# Mutating a nanobody against Death-on-curing protein

The target is Death-on-curing protein from Pseudomonadota, or possibly one domain of it: MPRDYLTVADVLGMHIVLMQRYGGAGGVRDPGALEAALFRPQTGYYADIIAEAAALLESLAINHPFVDGNKRIAFAAADVFLRINGWCLKRPSMVIHKEMLQLFETGTFDIAHIEPWLREFAMTQE

The starting nanobody, numbered sequentially along its chain, is: EVQLVESGGGLVQAGGSLRLSCVASGIISSNNYMAWYRQPPGNERDWVATIYGDIKGYADSVKGRFTVSRDNAKNTLYLQMNSLEPEDTATYYCWDANRSIWGQGTLVTVSS

Computed backbone of the complex, before any changes:
């Protein structure tokens, strides 16, 4: 089944909502970095949707395409990407967010650690 | 193919005002995420202001001095720049995120 990938417009709409909710500047620091992050899962390099979600999550968080909220949008985008393709994350969002921040704090926020982490709780929807 | 053309740049004294326009050759609407950027001489392109529907955002360096707006009937994005400072000297670009297109830029020079 063909994958539904997030567009720049999708992510920008999500980011504005997140900044209204949590605070922060609503600008895109680097549009090219945003486009690159959204394209990375579409390269055909990644074995399955979990690997694609991990690449998306890593790229949005690390490329810093936004002025503020890069970690929050990275998680939200990966979560939405999985859901529109028939998957869900079976772990409370606050727990996932704390675990994501721990990956940053320990210097292990890269696809090699993110992908197995997501596999622990990503499941197909029924 | 849609193009964006900026205008309204020029030389202005510190404390002055300018209004930049970005005219699109196609339809833009409240669903278009539009933004202004500026590139100071010898520097990276920086975000200035964003408009999406009724939501507007500004870089800290321009808050209270710059206002972004849109006239959908004219397919035009505006940037009103007041209380200009020499640090505002840059080429100003508009960006349509939905179409992933940029204008060619308009130069603003602010002298002391």
């Amino acid at each position: 089944m063909p994958r539904d990938y997030l567009t720049v417009a999708d992510v920008l709409g999500m980011h504005i909502v997140l900044m209204q909710r949590y605070g922060g500047a609503g600008g895109v620091r680097d549009p090219g970095a945003l486009e690159a992050a959204l394209f990375r899962p579409q390269t055909g390099y990644y074995a399955d949707i979990i690997a694609e979600a991990a690449a998306l999550l890593e790229s949005l968080a690390i490329n810093h395409p936004f002025v503020d909220g890069n970690k929050r949008i990275a998680f939200a985008a990966a979560d939405v990407f999985l859901r529109i393709n028939g998957w869900c994350l079976k772990r409370p969002s606050m727990v996932i967010h704390k675990e994501m921040l721990q990956l940053f704090e320990t210097g292990t926020f890269d696809i090699a650690h993110i992908e197995p982490w997501l596999r622990e709780f990503a499941m197909t929807q029924e | 193919e849609v193009q964006l053309v900026e205008s309204g740049g020029g030389l202005v004294q510190a404390g002055g005002s300018l209004r930049l326009s970005c005219v699109a050759s196609g339809i833009i609407s409240s669903n278009n995420y539009m933004a202004w950027y500026r590139q100071p001489p010898g520097n990276e392109r920086d975000w200035v202001a964003t408009i999406y529907g009724d939501i507007k955002g500004y870089a800290d360096s321009v808050k209270g001095r710059f206002t972004v707006s849109r006239d959908n009937a004219k397919n035009t994005l505006y940037l009103q720049m007041n209380s200009l400072e020499p640090e505002d000297t840059a080429t100003y670009y508009c960006w349509d995120a939905n179409r992933s297109i940029w204008g060619q830029g308009t130069l603003v020079t602010v002298s002391s």

All structures here are predicted, and all binding outcomes are computed from their interfaces rather than measured.

## 1. Tyr33 to Asp, Ser100 to Tyr

The binder's Tyr33, in CDR1, packs against target Leu12, Ile16 and Val28 and hydrogen-bonds to the Gly26 backbone. Its Ser100, in CDR3, hydrogen-bonds to target Glu35. What happens if they become Asp and Tyr?

The mutant ranks far worse than the starting design, our running best, and has no reliable pose. A charge among hydrophobic residues is probably costly, though either mutation could be responsible.

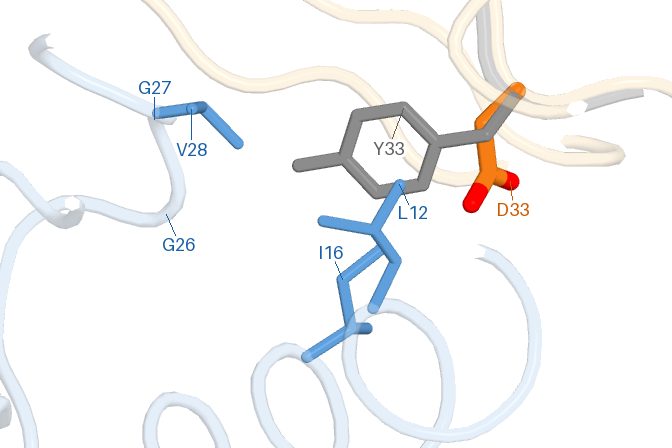
Tyr33 to Asp, overlaid on the earlier pose near target Leu12, Ile16 and Val28, with the old side chain gray, the new one orange and target residues blue. Only one of the repeated predictions is pictured each time, with dashes for its possible hydrogen bonds; only those that persist from model to model count as bonds in the text.

## 2. Ile55 to His, Trp95 to Leu

Ile55, in the binder's CDR2, rests on target Ile16 and Gln20, while Trp95, in CDR3, covers target Leu12, Val28 and Pro31. Can His and Leu stand in for them?

This pair is predicted to bind far more weakly, and its placement is uncertain. Histidine is more polar than isoleucine and leucine much smaller than tryptophan, so both sites may lose hydrophobic contact.

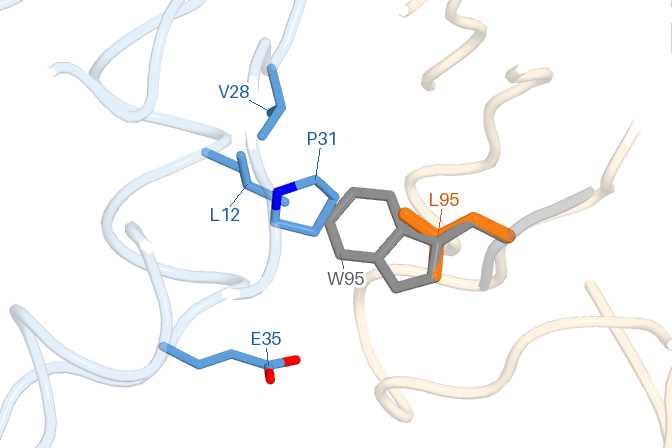
Trp95 to Leu, overlaid on the earlier pose beside target Leu12, Val28 and Pro31.

## 3. Tyr33 to Ile

Will isoleucine serve on the target's Leu12, Ile16 and Val28, where the binder's Tyr33 lies?

By the score it is far inferior, with no convincing docked position. Hydrophobicity alone seems insufficient: the ring's reach, its hydroxyl or both may matter.

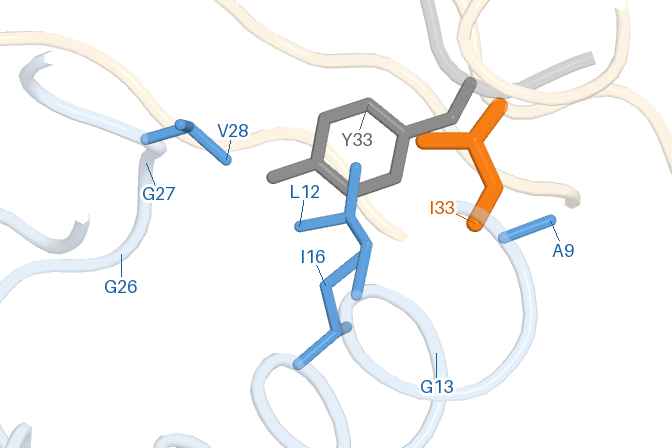
Tyr33 to Ile, with target Leu12, Ile16, Gly26 and Val28.

## 4. Tyr52 to Leu

The binder's Tyr52, in CDR2, lies against target Gly13 and Ile16. How does leucine compare?

It underperforms in silico. Leu52 keeps Ile16 but loses Gly13. Glycine leaves the target's backbone exposed, and a flat ring probably covers that surface better.

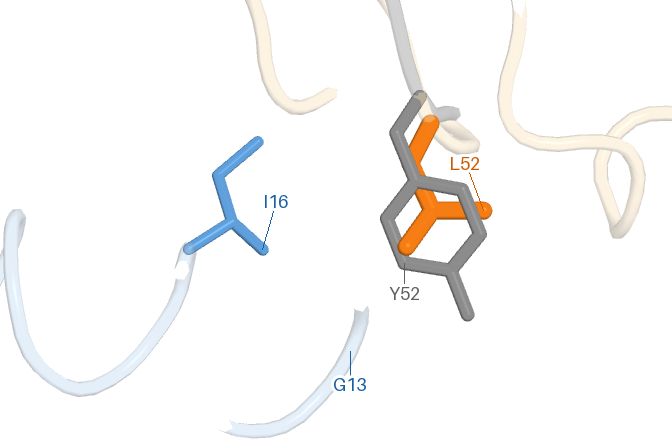
Tyr52 to Leu, with target Gly13 and Ile16.

## 5. Trp95 to Ile

The binder's Trp95 spans target Leu12, Val28 and Pro31. What does isoleucine do there, with nothing else changed?

It is predicted to destabilize the complex greatly, and no dependable pose emerges. A short, branched chain probably cannot bridge the surface that tryptophan's double ring covers.

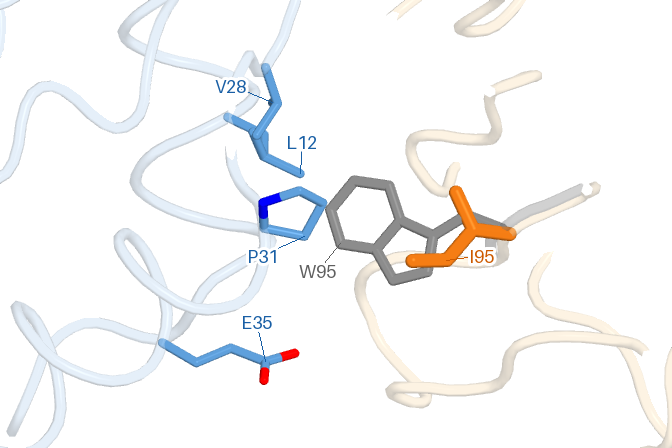
Trp95 to Ile, overlaid on the earlier pose near target Leu12, Val28 and Pro31.

## 6. Ile55 to Leu, Trp95 to Gly

Suppose the binder's Ile55, on target Ile16 and Gln20, becomes Leu, and Trp95, on target Leu12, Val28 and Pro31, becomes Gly. Where does the mutant rank?

It ranks far worse and cannot be placed with confidence. Leucine is a modest change, so removing the whole tryptophan side chain is the likelier cause.

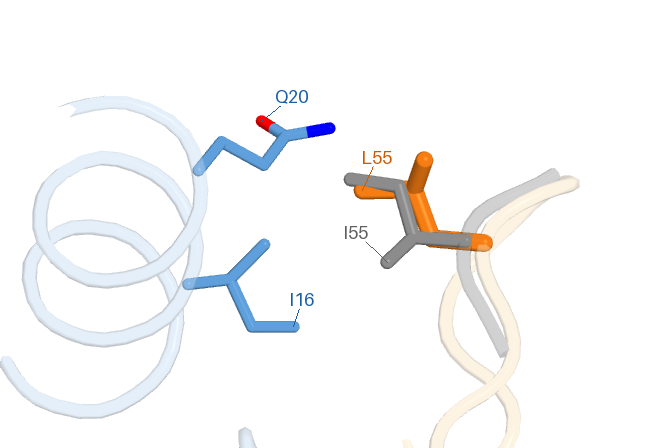
Ile55 to Leu, overlaid on the earlier pose by target Ile16 and Gln20.

## 7. Tyr33 to Val, Trp95 to Pro

The binder's Tyr33 and Trp95 both touch target Leu12 and Val28. What follows when Val and Pro replace them?

Predicted binding is far weaker, and the pose is unresolved. Both large rings leave the same patch, probably uncovering it, and proline may also distort the binder's backbone.

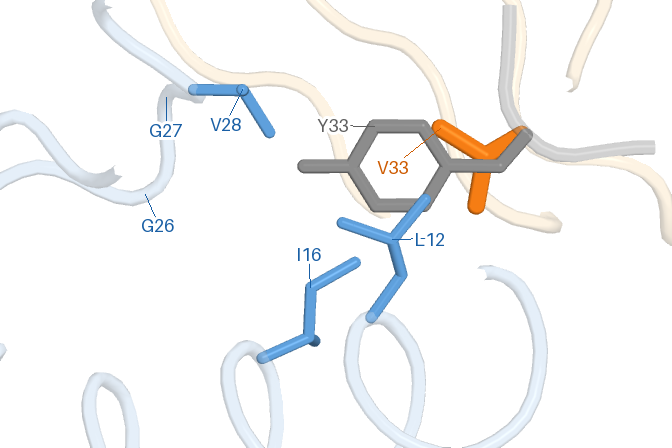
Tyr33 to Val, overlaid on the earlier pose with target Leu12, Ile16 and Val28.

## 8. Ile55 to Tyr, Trp95 to Tyr

How does tyrosine fare in place of both the binder's Ile55, on target Ile16 and Gln20, and its Trp95, on target Leu12, Val28 and Pro31?

The mutant is inferior by the score, and it docks differently. Tyr55 now meets target Phe39, while Tyr95 hydrogen-bonds to target Arg40 and Glu58. These contacts belong to another arrangement, so they do not show that tyrosine suits the original site.

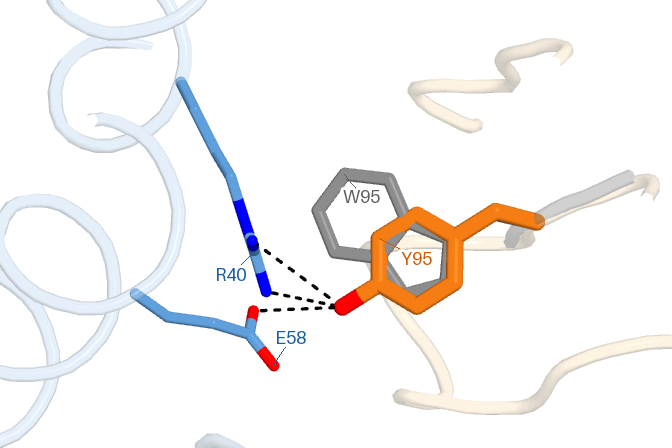
Trp95 to Tyr, with the old binder overlaid on the new pose near target Arg40 and Glu58.

## 9. Tyr33 to Phe, Trp95 to Asn

The binder's Tyr33 hydrogen-bonds to target Gly26 and shares target Leu12 and Val28 with Trp95. What if Phe and Asn take their places?

The pair underperforms badly in silico, without a trustworthy pose. Small, polar asparagine could account for that alone, so the value of the tyrosine hydroxyl remains unknown.

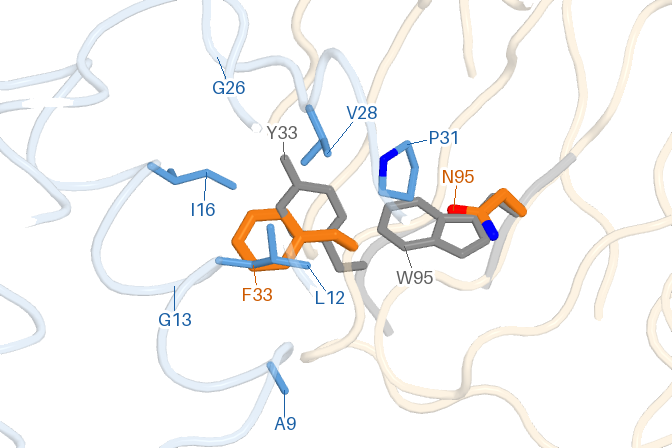
Tyr33 to Phe and Trp95 to Asn, overlaid on the earlier pose around target Leu12, Gly26, Val28 and Pro31.

## 10. Ile55 to Met, Ala97 to Asp

The binder's Ile55 contacts target Ile16 and Gln20, and Ala97, in CDR3, just grazes target Val8 and Leu12. What do Met and Asp bring?

A large destabilization is predicted, with no settled binding position. Aspartate may be unwelcome beside two hydrophobic side chains, although methionine could contribute too.

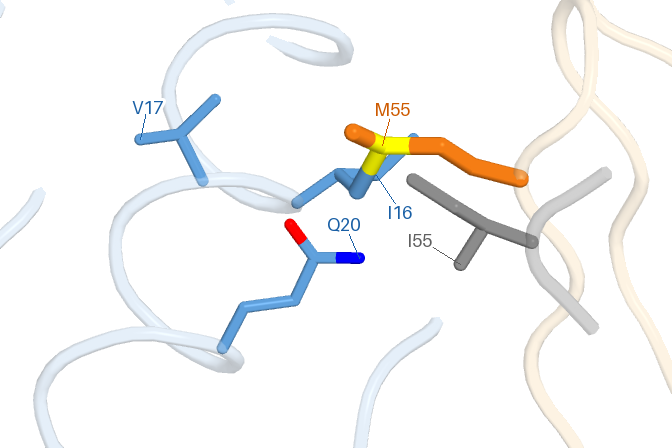
Ile55 to Met, with target Ile16, Val17 and Gln20.

## 11. Tyr52 to Phe, Ala97 to Gly

Now the binder's Tyr52, over target Gly13 and Ile16, becomes Phe, and Ala97, at the edge of target Val8 and Leu12, becomes Gly. What comes of trimming a hydroxyl and a methyl?

This mutant is predicted to bind more tightly and becomes the running best, carrying both mutations forward. Phe52 and Gly97 touch the same residues as their predecessors, so the contacts do not explain the gain, and neither can take sole credit.

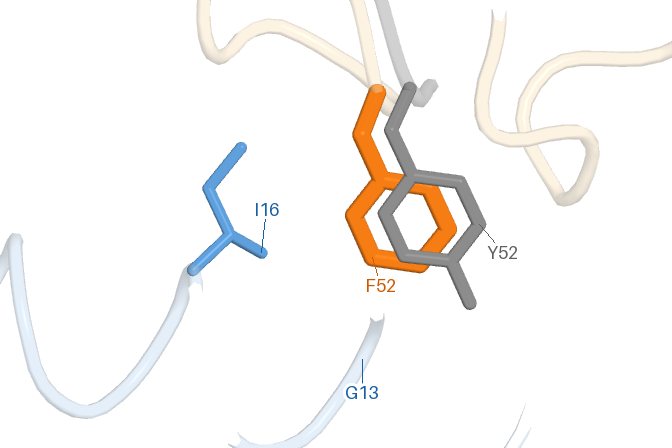
Tyr52 to Phe, with target Gly13 and Ile16.

## 12. Thr50 to Ser, Asn98 to Phe

Thr50, in the binder's CDR2, brushes target Ile16, Gly26 and Gly27, and Asn98, in CDR3, sits against target Ala9. How do Ser and Phe compare?

They rank worse than the running best. Phe98 keeps Ala9 and adds Leu12, but Ser50 only skims Gly27. Losing threonine's methyl may loosen the packing, or the new ring may fit awkwardly.

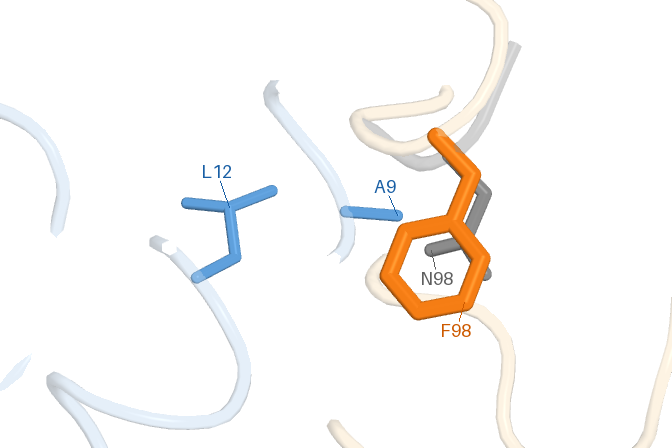
Asn98 to Phe, with target Ala9 and Leu12.

## 13. Thr50 to Ser, Gly97 to Leu

What if the binder's Thr50, lightly touching target Ile16, Gly26 and Gly27, becomes Ser while Gly97, near target Val8 and Leu12, becomes Leu?

The score finds this far inferior, and the prediction offers no firm pose. Ser50 was part of a milder loss in the previous mutant, so suspicion falls on crowding by Leu97.

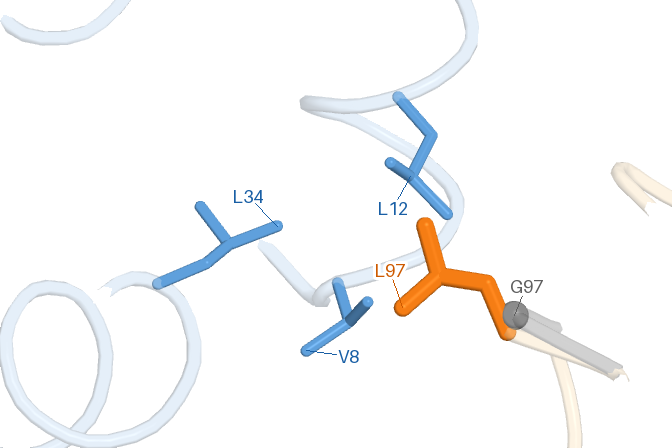
Gly97 to Leu, overlaid on the earlier pose near target Val8, Leu12 and Leu34.

## 14. Ile55 to Val

The binder's Ile55 leans on target Ile16 and Gln20. Does shortening it to valine matter?

Predicted binding is about the same, and the running best keeps Ile55. Valine reaches both partners, suggesting that the extra carbon adds little.

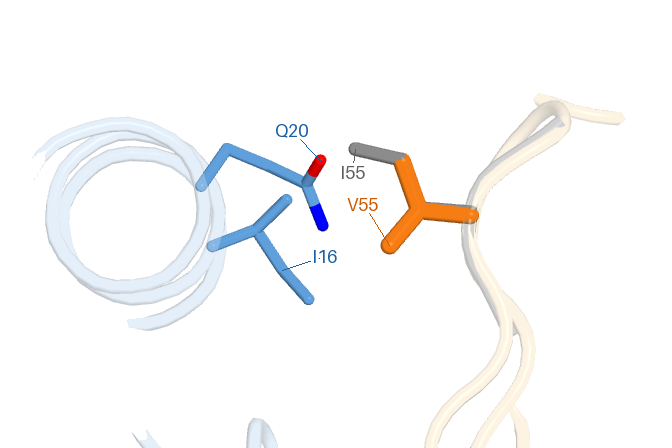
Ile55 to Val, with target Ile16 and Gln20.

## 15. Ser100 to Thr

In the running best, the binder's Ser100 makes only faint contact with target Val8 and Glu35. What does threonine change?

It outperforms serine in silico and joins the running best. Thr100 packs against both residues, its added methyl probably filling a small gap while the hydroxyl remains compatible with glutamate.

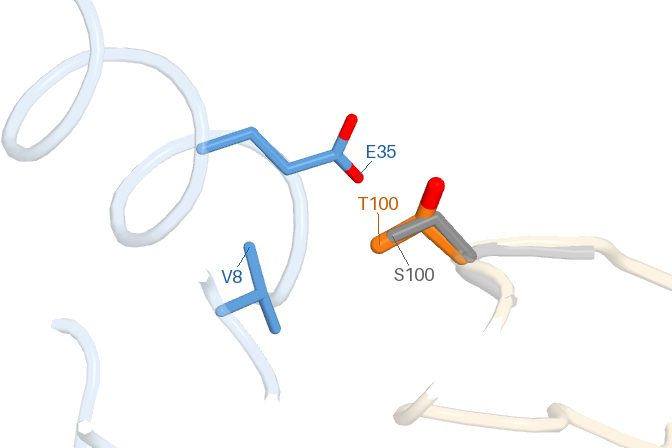
Ser100 to Thr, with target Val8 and Glu35.

## 16. Gly97 to Leu, Thr100 to Tyr

The binder's Gly97 grazes target Val8, Ala9 and Leu12, and Thr100 fits against target Val8 and Glu35. How does the complex respond to Leu and Tyr?

The mutant is predicted to bind far more weakly, in a different pose. Leu97 meets target Asp10, Met14 and Val80, while Tyr100 contacts target Asp4 and Ile84 and hydrogen-bonds to the Tyr5 backbone. The original site probably lacks room for one or both side chains.

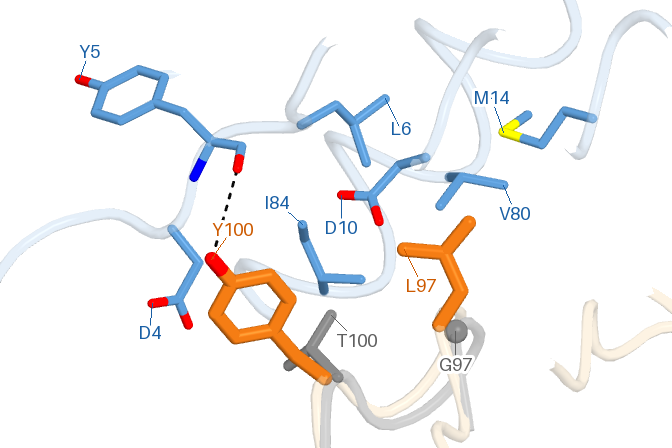
Gly97 to Leu and Thr100 to Tyr, with the old binder overlaid on the new pose near target Asp4, Tyr5, Asp10, Met14, Val80 and Ile84.

## 17. Lys56 to Ile, Gly57 to Ser

Neither Lys56 nor Gly57, in the binder's CDR2, touches the target consistently. What is the effect of Ile and Ser?

The pair is predicted to stabilize the complex, and both enter the running best. Ser57 now rests against target Gly26, while Ile56 still has no lasting partner. The new contact may help, but Ile56 could act indirectly by shaping the loop.

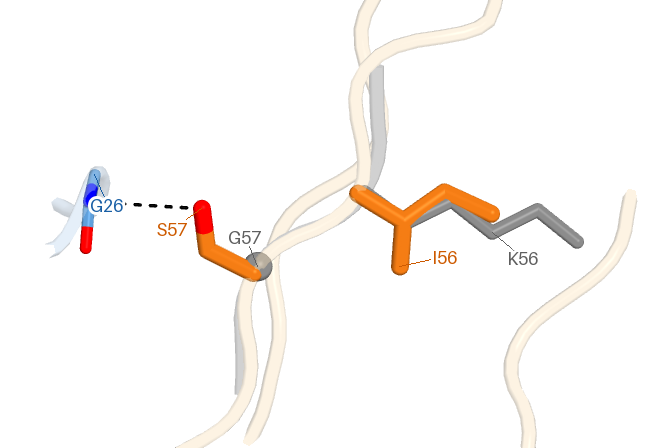
Lys56 to Ile and Gly57 to Ser, with target Gly26.

## What the target asks of a binder

The best design overall combines Phe52, Ile56, Ser57, Gly97 and Thr100. It ranks far better than the start and has a confidently predicted interface.

Its sequence is: EVQLVESGGGLVQAGGSLRLSCVASGIISSNNYMAWYRQPPGNERDWVATIFGDIISYADSVKGRFTVSRDNAKNTLYLQMNSLEPEDTATYYCWDGNRTIWGQGTLVTVSS

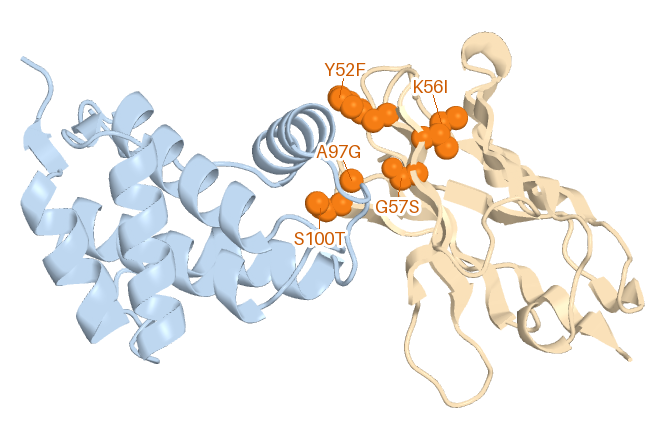
The whole final complex, with the target pale blue, the binder pale orange and side chains that differ from the start as orange spheres.

The predictions favor large aromatics over the target's hydrophobic patch: binder Tyr33 on Leu12, Ile16 and Val28, and binder Trp95 on Leu12, Val28 and Pro31. The binder's framework completes the surface, although it goes untested. Its Tyr37 hydrogen-bonds to the target's Val28 backbone and joins Trp102 on Pro31, while its Trp47 covers target Gly26, Gly27 and Val67.

Around that core, they favor a flat ring at binder position 52 and Ile or Val at 55, both against target Ile16. Compact residues suit the edges: Ser57 by target Gly26, introduced together with Ile56, Gly or Ala at 97, and Thr100 against target Val8 and Glu35.

They argue against shrinking Tyr33 or Trp95 and, on evidence from paired mutations only, against aspartate beside the hydrophobic patch or bulky side chains at 97 and 100.